The target was the alpha subunit of macrovipecetin, a snaclec, or C-type lectin-like protein from snake venom. Its site combined a helix, nearby strands and adjoining loops, with hydrophobic side chains lying among charged ones.

Target sequence: DCPSDWSSHEEHCYKVFRLFKTWEEAEKFCTQQVNGWHLASIESVEEANFLAELVPKTLIKSKYHVWIGLRDQSERQQCSSHWTDGSAVSYEKVVRFTKCFGLNKDKGYLEWVTLPCEDKNPFICKSWVPH

The binder was an antibody Fv with a heavy chain (HC) and a light chain (LC), starting as: VH: EVQLVQSGPEVKKPGASIKVSCRASGYSFKYYLMTWVRQAPGQGLEWMGWILPFVDKTNSAQKFQGRVTMTTDTSTSTAYMEVRSLRSDDTAVYYCARSQLQPFFSNNRIYWGQGTLVTVSS VL: DIVMTQSPLSLPVTLGQPASISCRSSRGILNSFGFTSLNWFQQRPGQSPRRLIHNISNRVSGVPDRFSGSGSRTDFTLKISRVEAEDVGVYYCMQDLGSPYTFGQGTKVEIK

Folding the sequences together gives this model.
């Protein structure tokens, strides 16, 4: 089962943090939690829908986008299509020219948005459900 | 399977209003864009706008702002598109279409209603 | 508004022969995710449109591989490698980068 203050969906645990961190600070925060958590990957439409319902429960009337576990690499590197937890982007190749990705608050967190990685935003951590 | 069933054809006089319905089934209605496109007889396709039921947000072409209202009823999974102050050049087949917001997932198919012919005759 | 210009507007084709349709956008249509917001639709006589291709060259599931898309930046092409009777209809390119989303004028494909 997920920790009592975390939400469960499809073999994973999720928590939205009302903390304002850059993308890297947020990923570091997630990975330093018990059990090696990461900024959330989104691997299906059903998972996207679940997260769009979850976020407003913590971030009531927020004006901020929400970090997820996807970023483009530096200018010297090719675009990455992998989530920071090692999950592949399941359905289509992603070509990115911007730095970091979040959930777009203006679309109810259903759509993604590209953002400067140095912006400070709330974020979602994701882990596997412990057995 | 995903189905979009639209209301039947209508004949209207100039100055009247028309409200076209699009009843959806086979998917989780509120999480997808519902788009409206029209096609005048013998002419090409013209995008009118979309509505996202989940947050009740719309985006419409400037030429229709002020005359067109898009709404949904989530309890019946039905989208509505109303055109007010009809003119003869509003004669067209009006289509609803469902599309996905997230570009990265593989099932990126657009599903269309059968179309609703609206004839505006003086 | 982003203008989408197709050529030709009428394309008679012999069965089994290739067909090629050009589309030009009035400006680049690359979105922030790195996708080019270029779509191809087919409308068979008496039917609703269906999407064939998105992101220049990505076929939608169920679309035969005789349809292919290519191009870059503002110049795009839809090809049918061997035209079949069921391919008769009007083909539209469309951009969905910016509101209003816009279609080309359409290319009517007919069998000679």
């Amino acid at each position: 089962d997920c920790p009592s203050d975390w939400s469960s969906h499809e073999e994973h645990c999720y928590k939205v943090f009302r903390l304002f961190k850059t993308w890297e600070e947020a990923e570091k925060f997630c990975t330093q939690q018990v059990n090696g958590w990461h900024l959330a990957s989104i691997e299906s439409v059903e998972e996207a829908n679940f997260l769009a319902e979850l976020v407003p429960k913590t971030l009531i009337k927020s004006k901020y986008h929400v970090w997820i576990g996807l970023r483009d690499q530096s200018e010297r590197q090719q675009c990455s299509s992998h989530w920071t937890d090692g999950s592949a982007v399941s359905y289509e190749k992603v070509v990115r020219f911007t730095k970091c990705f979040g959930l777009n608050k203006d679309k109810g967190y259903l759509e993604w948005v590209t953002l400067p990685c140095e912006d400070k935003n709330p974020f979602i951590c994701k882990s596997w459900v412990p057995h | 399977e995903v189905q979009l069933v639209q209301s039947g054809p209508e004949v209207k006089k100039p100055g009247a209003s028309i409200k076209v319905s699009c009843r959806a089934s086979g998917y989780s209605f509120k999480y997808y864009l519902m788009t409206w496109v029209r096609q005048a007889p013998g002419q090409g396709l013209e995008w009118m706008g979309w509505i996202l039921p989940f947050v009740d947000k719309t985006n419409s072409a400037q030429k229709f702002q002020g005359r067109v209202t898009m709404t949904t009823d989530t309890s019946t999974s039905t989208a509505y598109m109303e055109v007010r102050s009809l003119r003869s050049d509003d004669t067209a087949v009006y289509y609803c279409a469902r599309s996905q917001l997230q570009p990265f997932f593989s099932n990126n198919r657009i599903y269309w209603g059968q179309g609703t012919l609206v004839t505006v005759s003086s | 508004d982003i203008v989408m210009t197709q050529s030709p507007l009428s394309l008679p084709v012999t069965l089994g022969q290739p067909a090629s349709i050009s589309c030009r956008s009035s400006r680049g249509i690359l979105n922030s995710f790195g996708f080019t917001s270029l779509n191809w639709f087919q409308q068979r006589p008496g039917q609703s449109p269906r999407r064939l291709i998105h992101n220049i060259s990505n076929r939608v599931s169920g679309v035969p591989d005789r349809f292919s898309g290519s191009g870059s930046r503002t110049d795009f092409t839809l090809k049918i490698s061997r035209v079949e009777a069921e391919d008769v209809g009007v083909y539209y390119c469309m951009q969905d980068l910016g509101s209003p989303y816009t279609f080309g004028q359409g290319t009517k494909v007919e069998i000679k």

Numbering runs sequentially along each chain, and residues marked HC or LC belong to the binder. The target's helix presented Val45, Ala48, Asn49, Ala52 and Glu53, a loop carried Lys107, Leu110 and Glu111, and the strands supplied Lys99, Phe101 and Trp112 to Thr114. All structures and effects here were computed, not measured, and real binding may differ. Each step was compared with the baseline, the best design up to that point.

The first step was HC L101V, in CDR-H3, and the predicted verdict was reduced binding. Leucine had rested against the target's Leu110 and Glu111, and valine met the same partners, so the contacts alone did not explain the loss. Perhaps the shorter, beta-branched side chain fitted less snugly. The starting design remained the baseline.

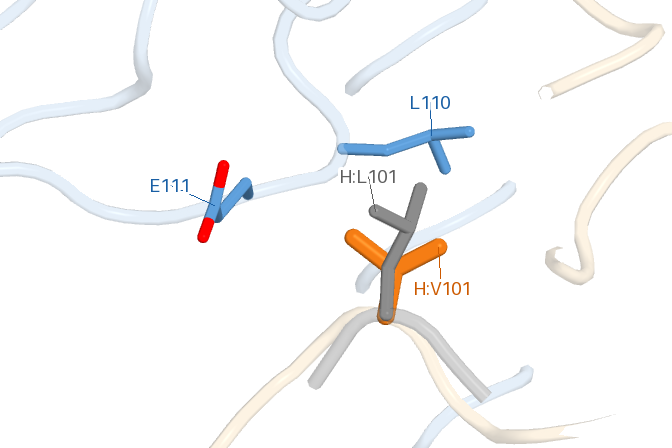
HC L101V is shown with the old side chain in gray, the new one in orange, and target Leu110 and Glu111 in blue. Throughout, dashed lines are the polar contacts of just the one model drawn; the text counts only contacts that most of the models share.

With HC F104Y/LC S32Y, affinity was expected to increase. In CDR-H3, HC Phe104 had contacted target Leu70, Phe101 and Trp112; tyrosine kept only Trp112 but added a hydrogen bond to its backbone. In CDR-L1, LC Ser32 had touched target Thr114, while tyrosine also reached Val113 and made a backbone hydrogen bond to Lys99. The binder shifted as well, bringing HC Phe105 onto target Ala48 and drawing LC Phe33 away from target Val113 and Thr114. This step alone could not apportion the credit, and both swaps entered the baseline.

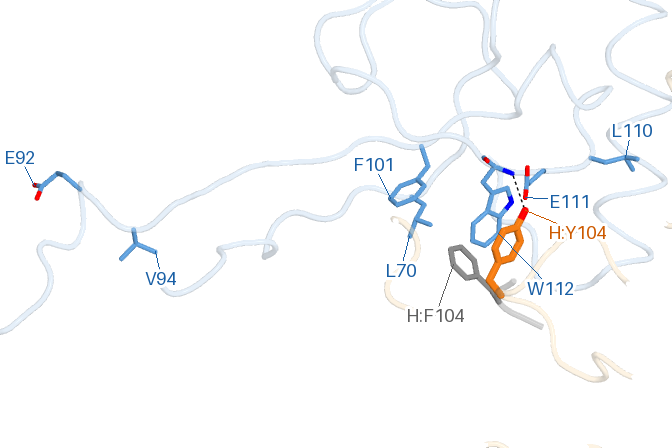
HC F104Y is shown among target residues including Leu70, Phe101 and Trp112.

The complex bearing LC F33K was predicted to be far looser than the baseline. LC Phe33, in CDR-L1, had lain against the target's aromatic Phe101 and Trp112, and with lysine the binder could not be placed reliably. A flexible, charged chain was probably a poor substitute for a ring on this patch.

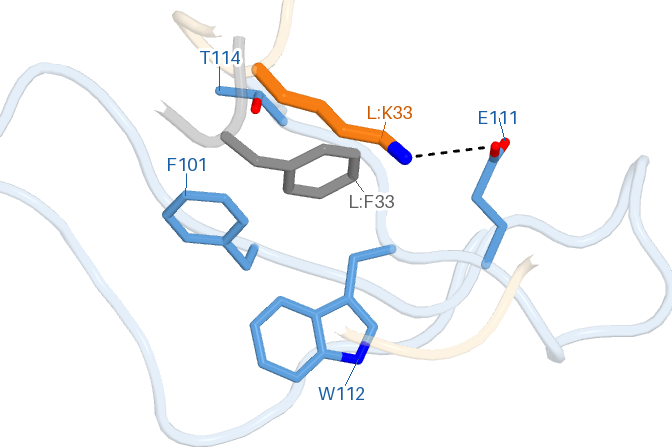
LC F33K appears beside target Phe101, Glu111, Trp112 and Thr114.

HC F105M greatly weakened modelled binding. This CDR-H3 phenylalanine had spanned target Ile42 through Val45, along with Ala48 and Trp112. Methionine gave no dependable bound structure, which suggested that hydrophobicity was insufficient without the broad, rigid ring.

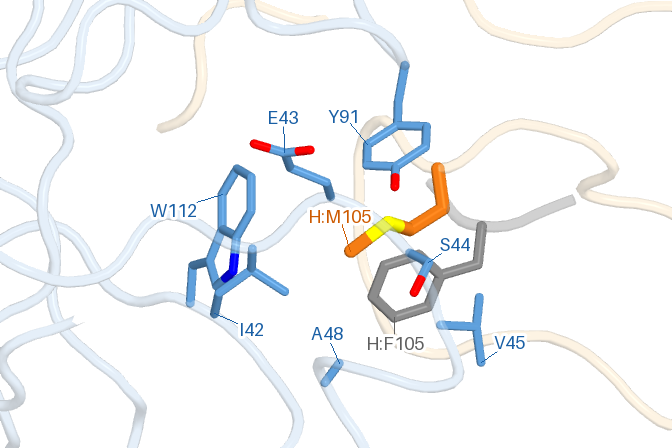
HC F105M is shown with target residues including Ile42, Val45, Ala48 and Trp112.

Under HC Y104R, computed affinity went down sharply. Tyrosine had both leaned on target Trp112 and bonded to its backbone, whereas arginine left the binding arrangement uncertain. Arginine can donate hydrogen bonds too, so the position seemed to need an uncharged ring.

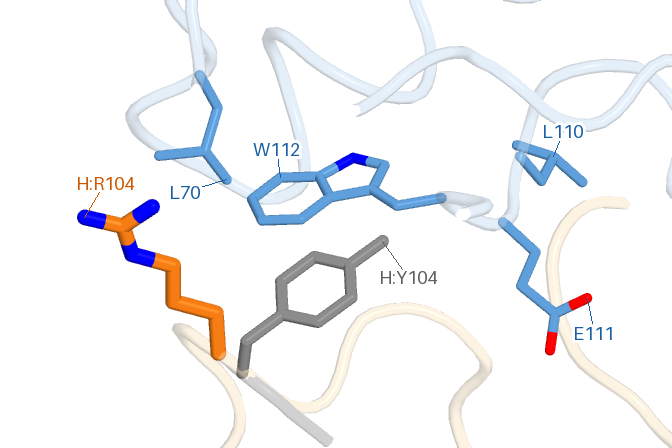
HC Y104R appears with target Leu70, Leu110, Glu111 and Trp112.

For LC Y32F, the predicted verdict was essentially unchanged binding. Phenylalanine only grazed target Lys99, giving up the backbone hydrogen bond and the contacts with Val113 and Thr114. Those interactions apparently brought the tyrosine little net benefit. The swap was not kept.

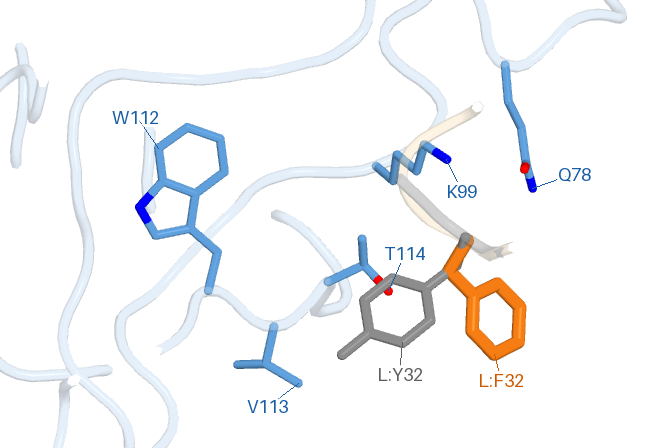
LC Y32F is shown near target residues including Lys99, Val113 and Thr114.

With HC Y32K, in CDR-H1, affinity was expected to fall steeply. The tyrosine had merely brushed target Val45, yet lysine yielded no trustworthy complex. So slight a contact could not explain the result; the ring may have helped shape the binder's own loops.

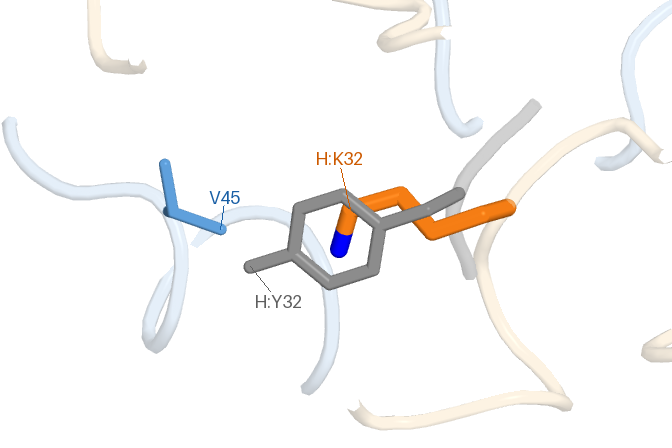
HC Y32K appears next to target Val45.

The complex carrying HC L101F was modelled as much looser. In this baseline the leucine sat against target Glu111, and phenylalanine left the binder without a clear placement. Taken with valine, this suggested a space that suited leucine's particular size and shape.

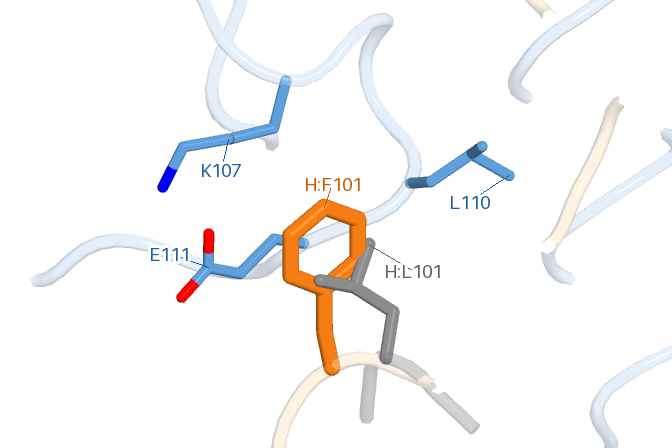
HC L101F is shown with target Lys107, Leu110 and Glu111.

HC F105L weakened predicted binding. Leucine retained target Glu43, Ser44 and Val45 but no longer reached Ile42, Ala48 or Trp112. It did less harm than methionine, yet seemed too small to bridge from the helix to the strand as phenylalanine had.

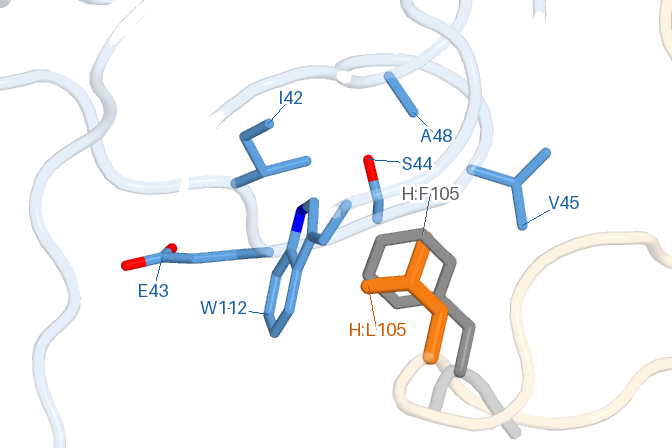
HC F105L appears among target Ile42 to Val45, Ala48 and Trp112.

Under HC Y31V/L101Q, computed affinity dropped heavily. HC Tyr31, in CDR-H1, had contacted target Asn49 and Leu110 and hydrogen-bonded to Glu53, while HC Leu101 had met target Glu111. No reliable structure emerged. Valine lacks tyrosine's reach and hydroxyl, and glutamine is more polar than leucine, so either swap could have been responsible.

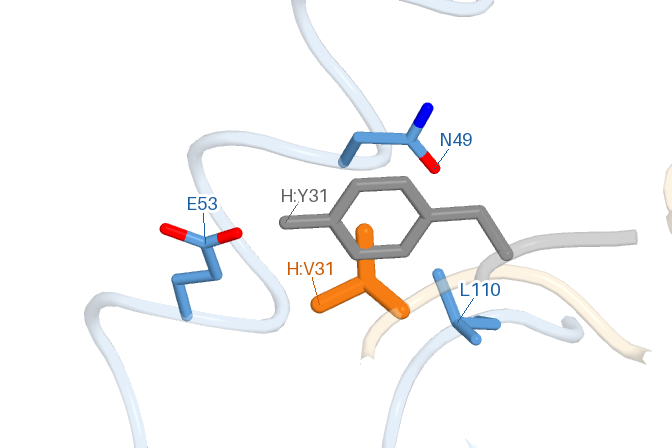
HC Y31V is shown with target Asn49, Glu53 and Leu110.

The predicted verdict on HC L101M/F105L was greatly reduced binding. The pair altered the contact with target Glu111 and the bridge between Val45 and Trp112, and the binder's position became uncertain. Because HC F105L alone had cost less, methionine at HC 101 probably added to the damage.

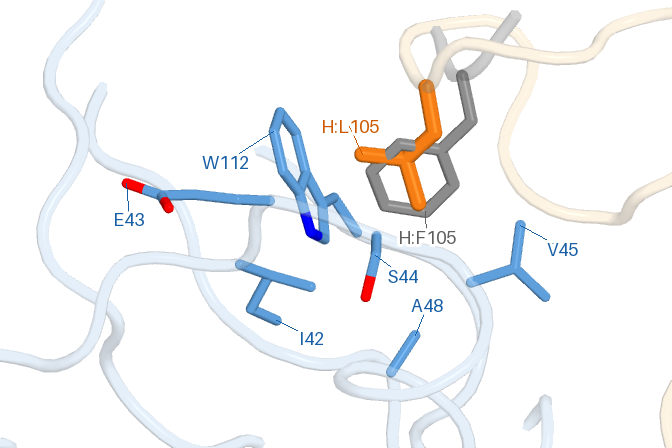
HC F105L is drawn against target Ile42 to Val45, Ala48 and Trp112.

With LC Y32S, affinity was expected to increase. The restored serine kept the backbone hydrogen bond to target Lys99 while giving up tyrosine's contacts with Val113 and Thr114. A backbone bond needs no large side chain, and a ring here may have cost more than it contributed, though the contacts did not show why. This design became the baseline, with HC F104Y retained.

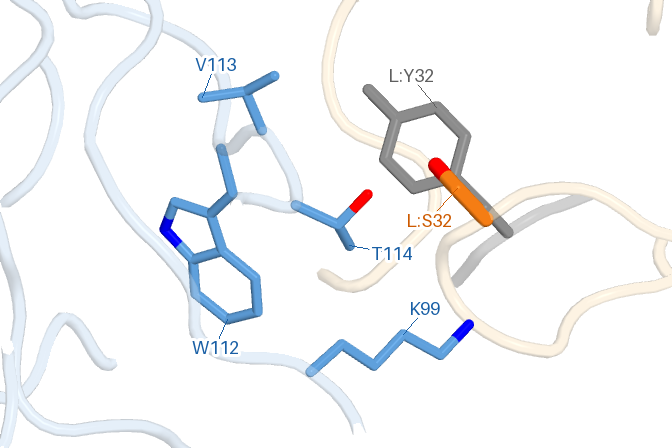
LC Y32S appears with target Lys99, Trp112, Val113 and Thr114.

The complex bearing HC F54R/LC L97Y was predicted to be far looser. HC Phe54, in CDR-H2, had covered target Ala52, Glu53, Gly108 and Leu110. Arginine instead formed a hydrogen bond to Asn49 and a salt bridge to Glu53. The binder shifted, and HC Lys30 and HC Tyr31 lost their polar bonds to that same glutamate, so the new bridge may simply have displaced existing interactions. LC 97, in CDR-L3, made no consistent target contact before or after, but its share of the loss could not be separated.

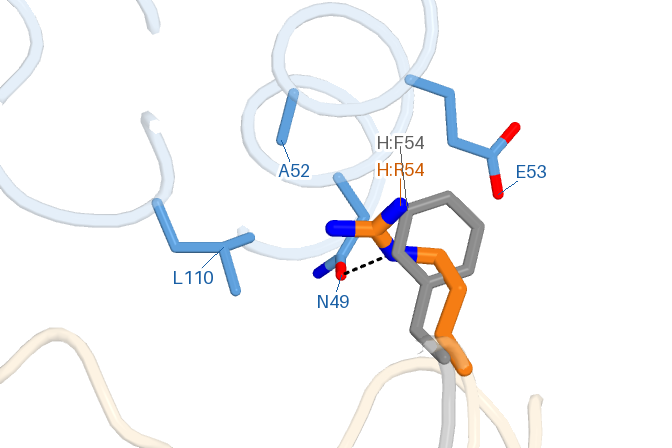
HC F54R is shown with target Asn49, Ala52, Glu53 and Leu110, the old binder overlaid on the new pose.

HC L101A greatly weakened modelled binding. Leucine had by now engaged target Lys107, Leu110 and Glu111, whereas alanine scarcely reached Glu111. HC Leu52 and HC Val55 also lost target Lys107, and HC Tyr31 lost target Leu110. The leucine thus appeared to help seat its neighbours on this target loop.

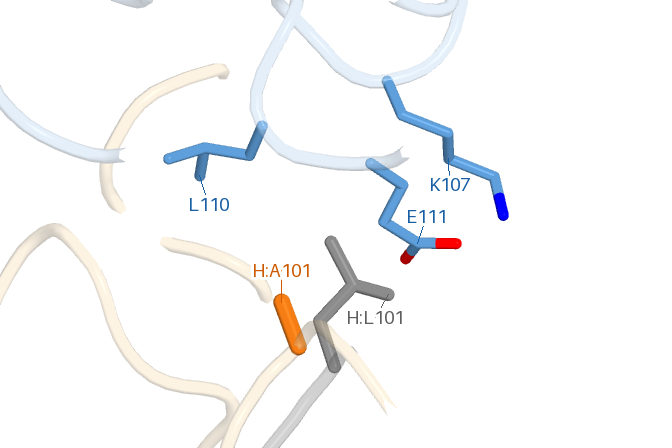
HC L101A appears beside target Lys107, Leu110 and Glu111.

Under HC F105I/LC S32R, computed affinity went far down. The swaps replaced the ring spanning target Val45 and Trp112 and the small residue bonded to Lys99, leaving no credible bound arrangement. Earlier losses at HC 105 made isoleucine a plausible cause, although arginine could also have contributed.

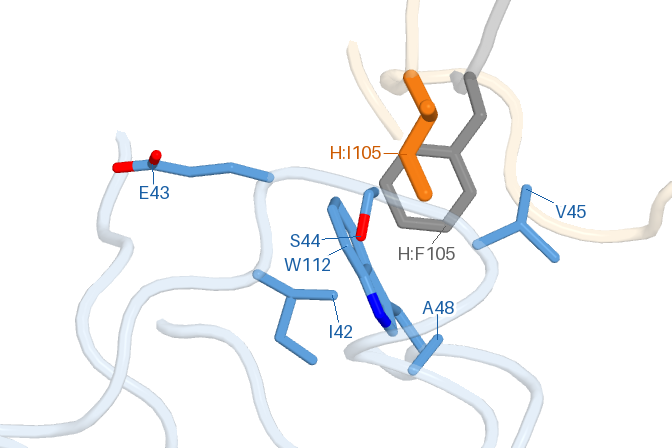
HC F105I is shown among target Ile42 to Val45, Ala48 and Trp112.

For HC Q102Y, in CDR-H3, the predicted verdict was much poorer binding. Glutamine had hydrogen-bonded to the backbone of target Leu110, and with tyrosine the complex could not be modelled with confidence. A bulky ring probably could not fit where the slender amide had reached.

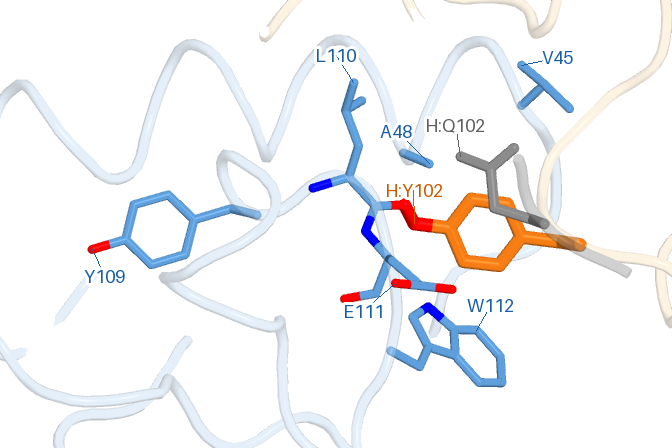
HC Q102Y appears with target residues including Val45, Ala48, Leu110 and Trp112.

With HC K30R/Y32W, both in CDR-H1, affinity was expected to decrease. Arginine preserved the salt bridge to target Glu53, and tryptophan pressed more fully on Val45, but HC Tyr31 between them lost target Leu110. Added bulk from either swap may have disturbed the loop, and the pair was set aside.

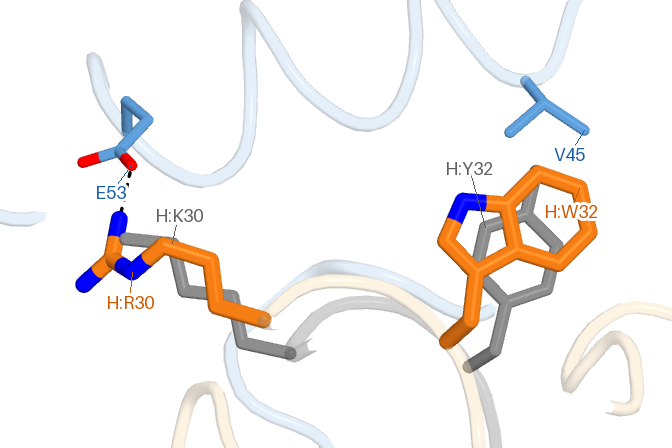
HC K30R/Y32W is shown with target Val45 and Glu53.

The best design overall was the baseline reached when LC Ser32 was restored: VH: EVQLVQSGPEVKKPGASIKVSCRASGYSFKYYLMTWVRQAPGQGLEWMGWILPFVDKTNSAQKFQGRVTMTTDTSTSTAYMEVRSLRSDDTAVYYCARSQLQPYFSNNRIYWGQGTLVTVSS VL: DIVMTQSPLSLPVTLGQPASISCRSSRGILNSFGFTSLNWFQQRPGQSPRRLIHNISNRVSGVPDRFSGSGSRTDFTLKISRVEAEDVGVYYCMQDLGSPYTFGQGTKVEIK

It differed from the start only by HC F104Y, so that swap accounted for its better predicted binding. Confidence in its modelled interface was moderate.

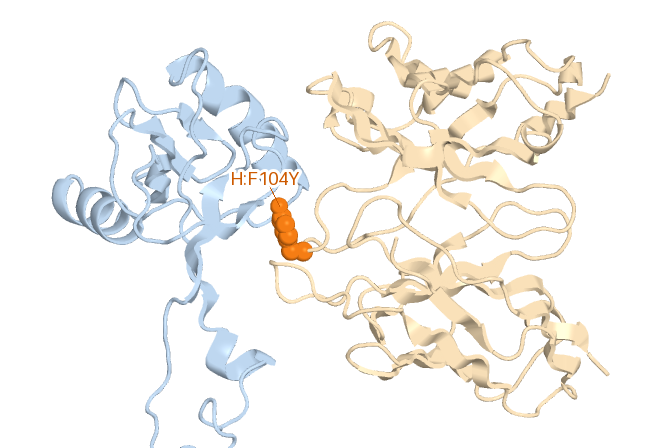
The whole final complex is shown with the target in pale blue, the binder in pale orange and HC Tyr104 as orange spheres.

For this target, the predictions favored an interface centred on CDR-H3: leucine at HC 101 against the target's Lys107 to Glu111 loop, glutamine at HC 102 and tyrosine at HC 104 bonding to the backbone of target Leu110 and Trp112 respectively, and phenylalanine at HC 105 bridging helix and strand. They also favored a ring at LC 33, tyrosine at HC 32 and a small serine at LC 32. Paired swaps gave less direct support for keeping HC Lys30, HC Tyr31 and HC Phe54 around target Glu53. The predictions argued against trading interface rings for positive charges, resizing HC Leu101, and adding bulk merely to gain contacts.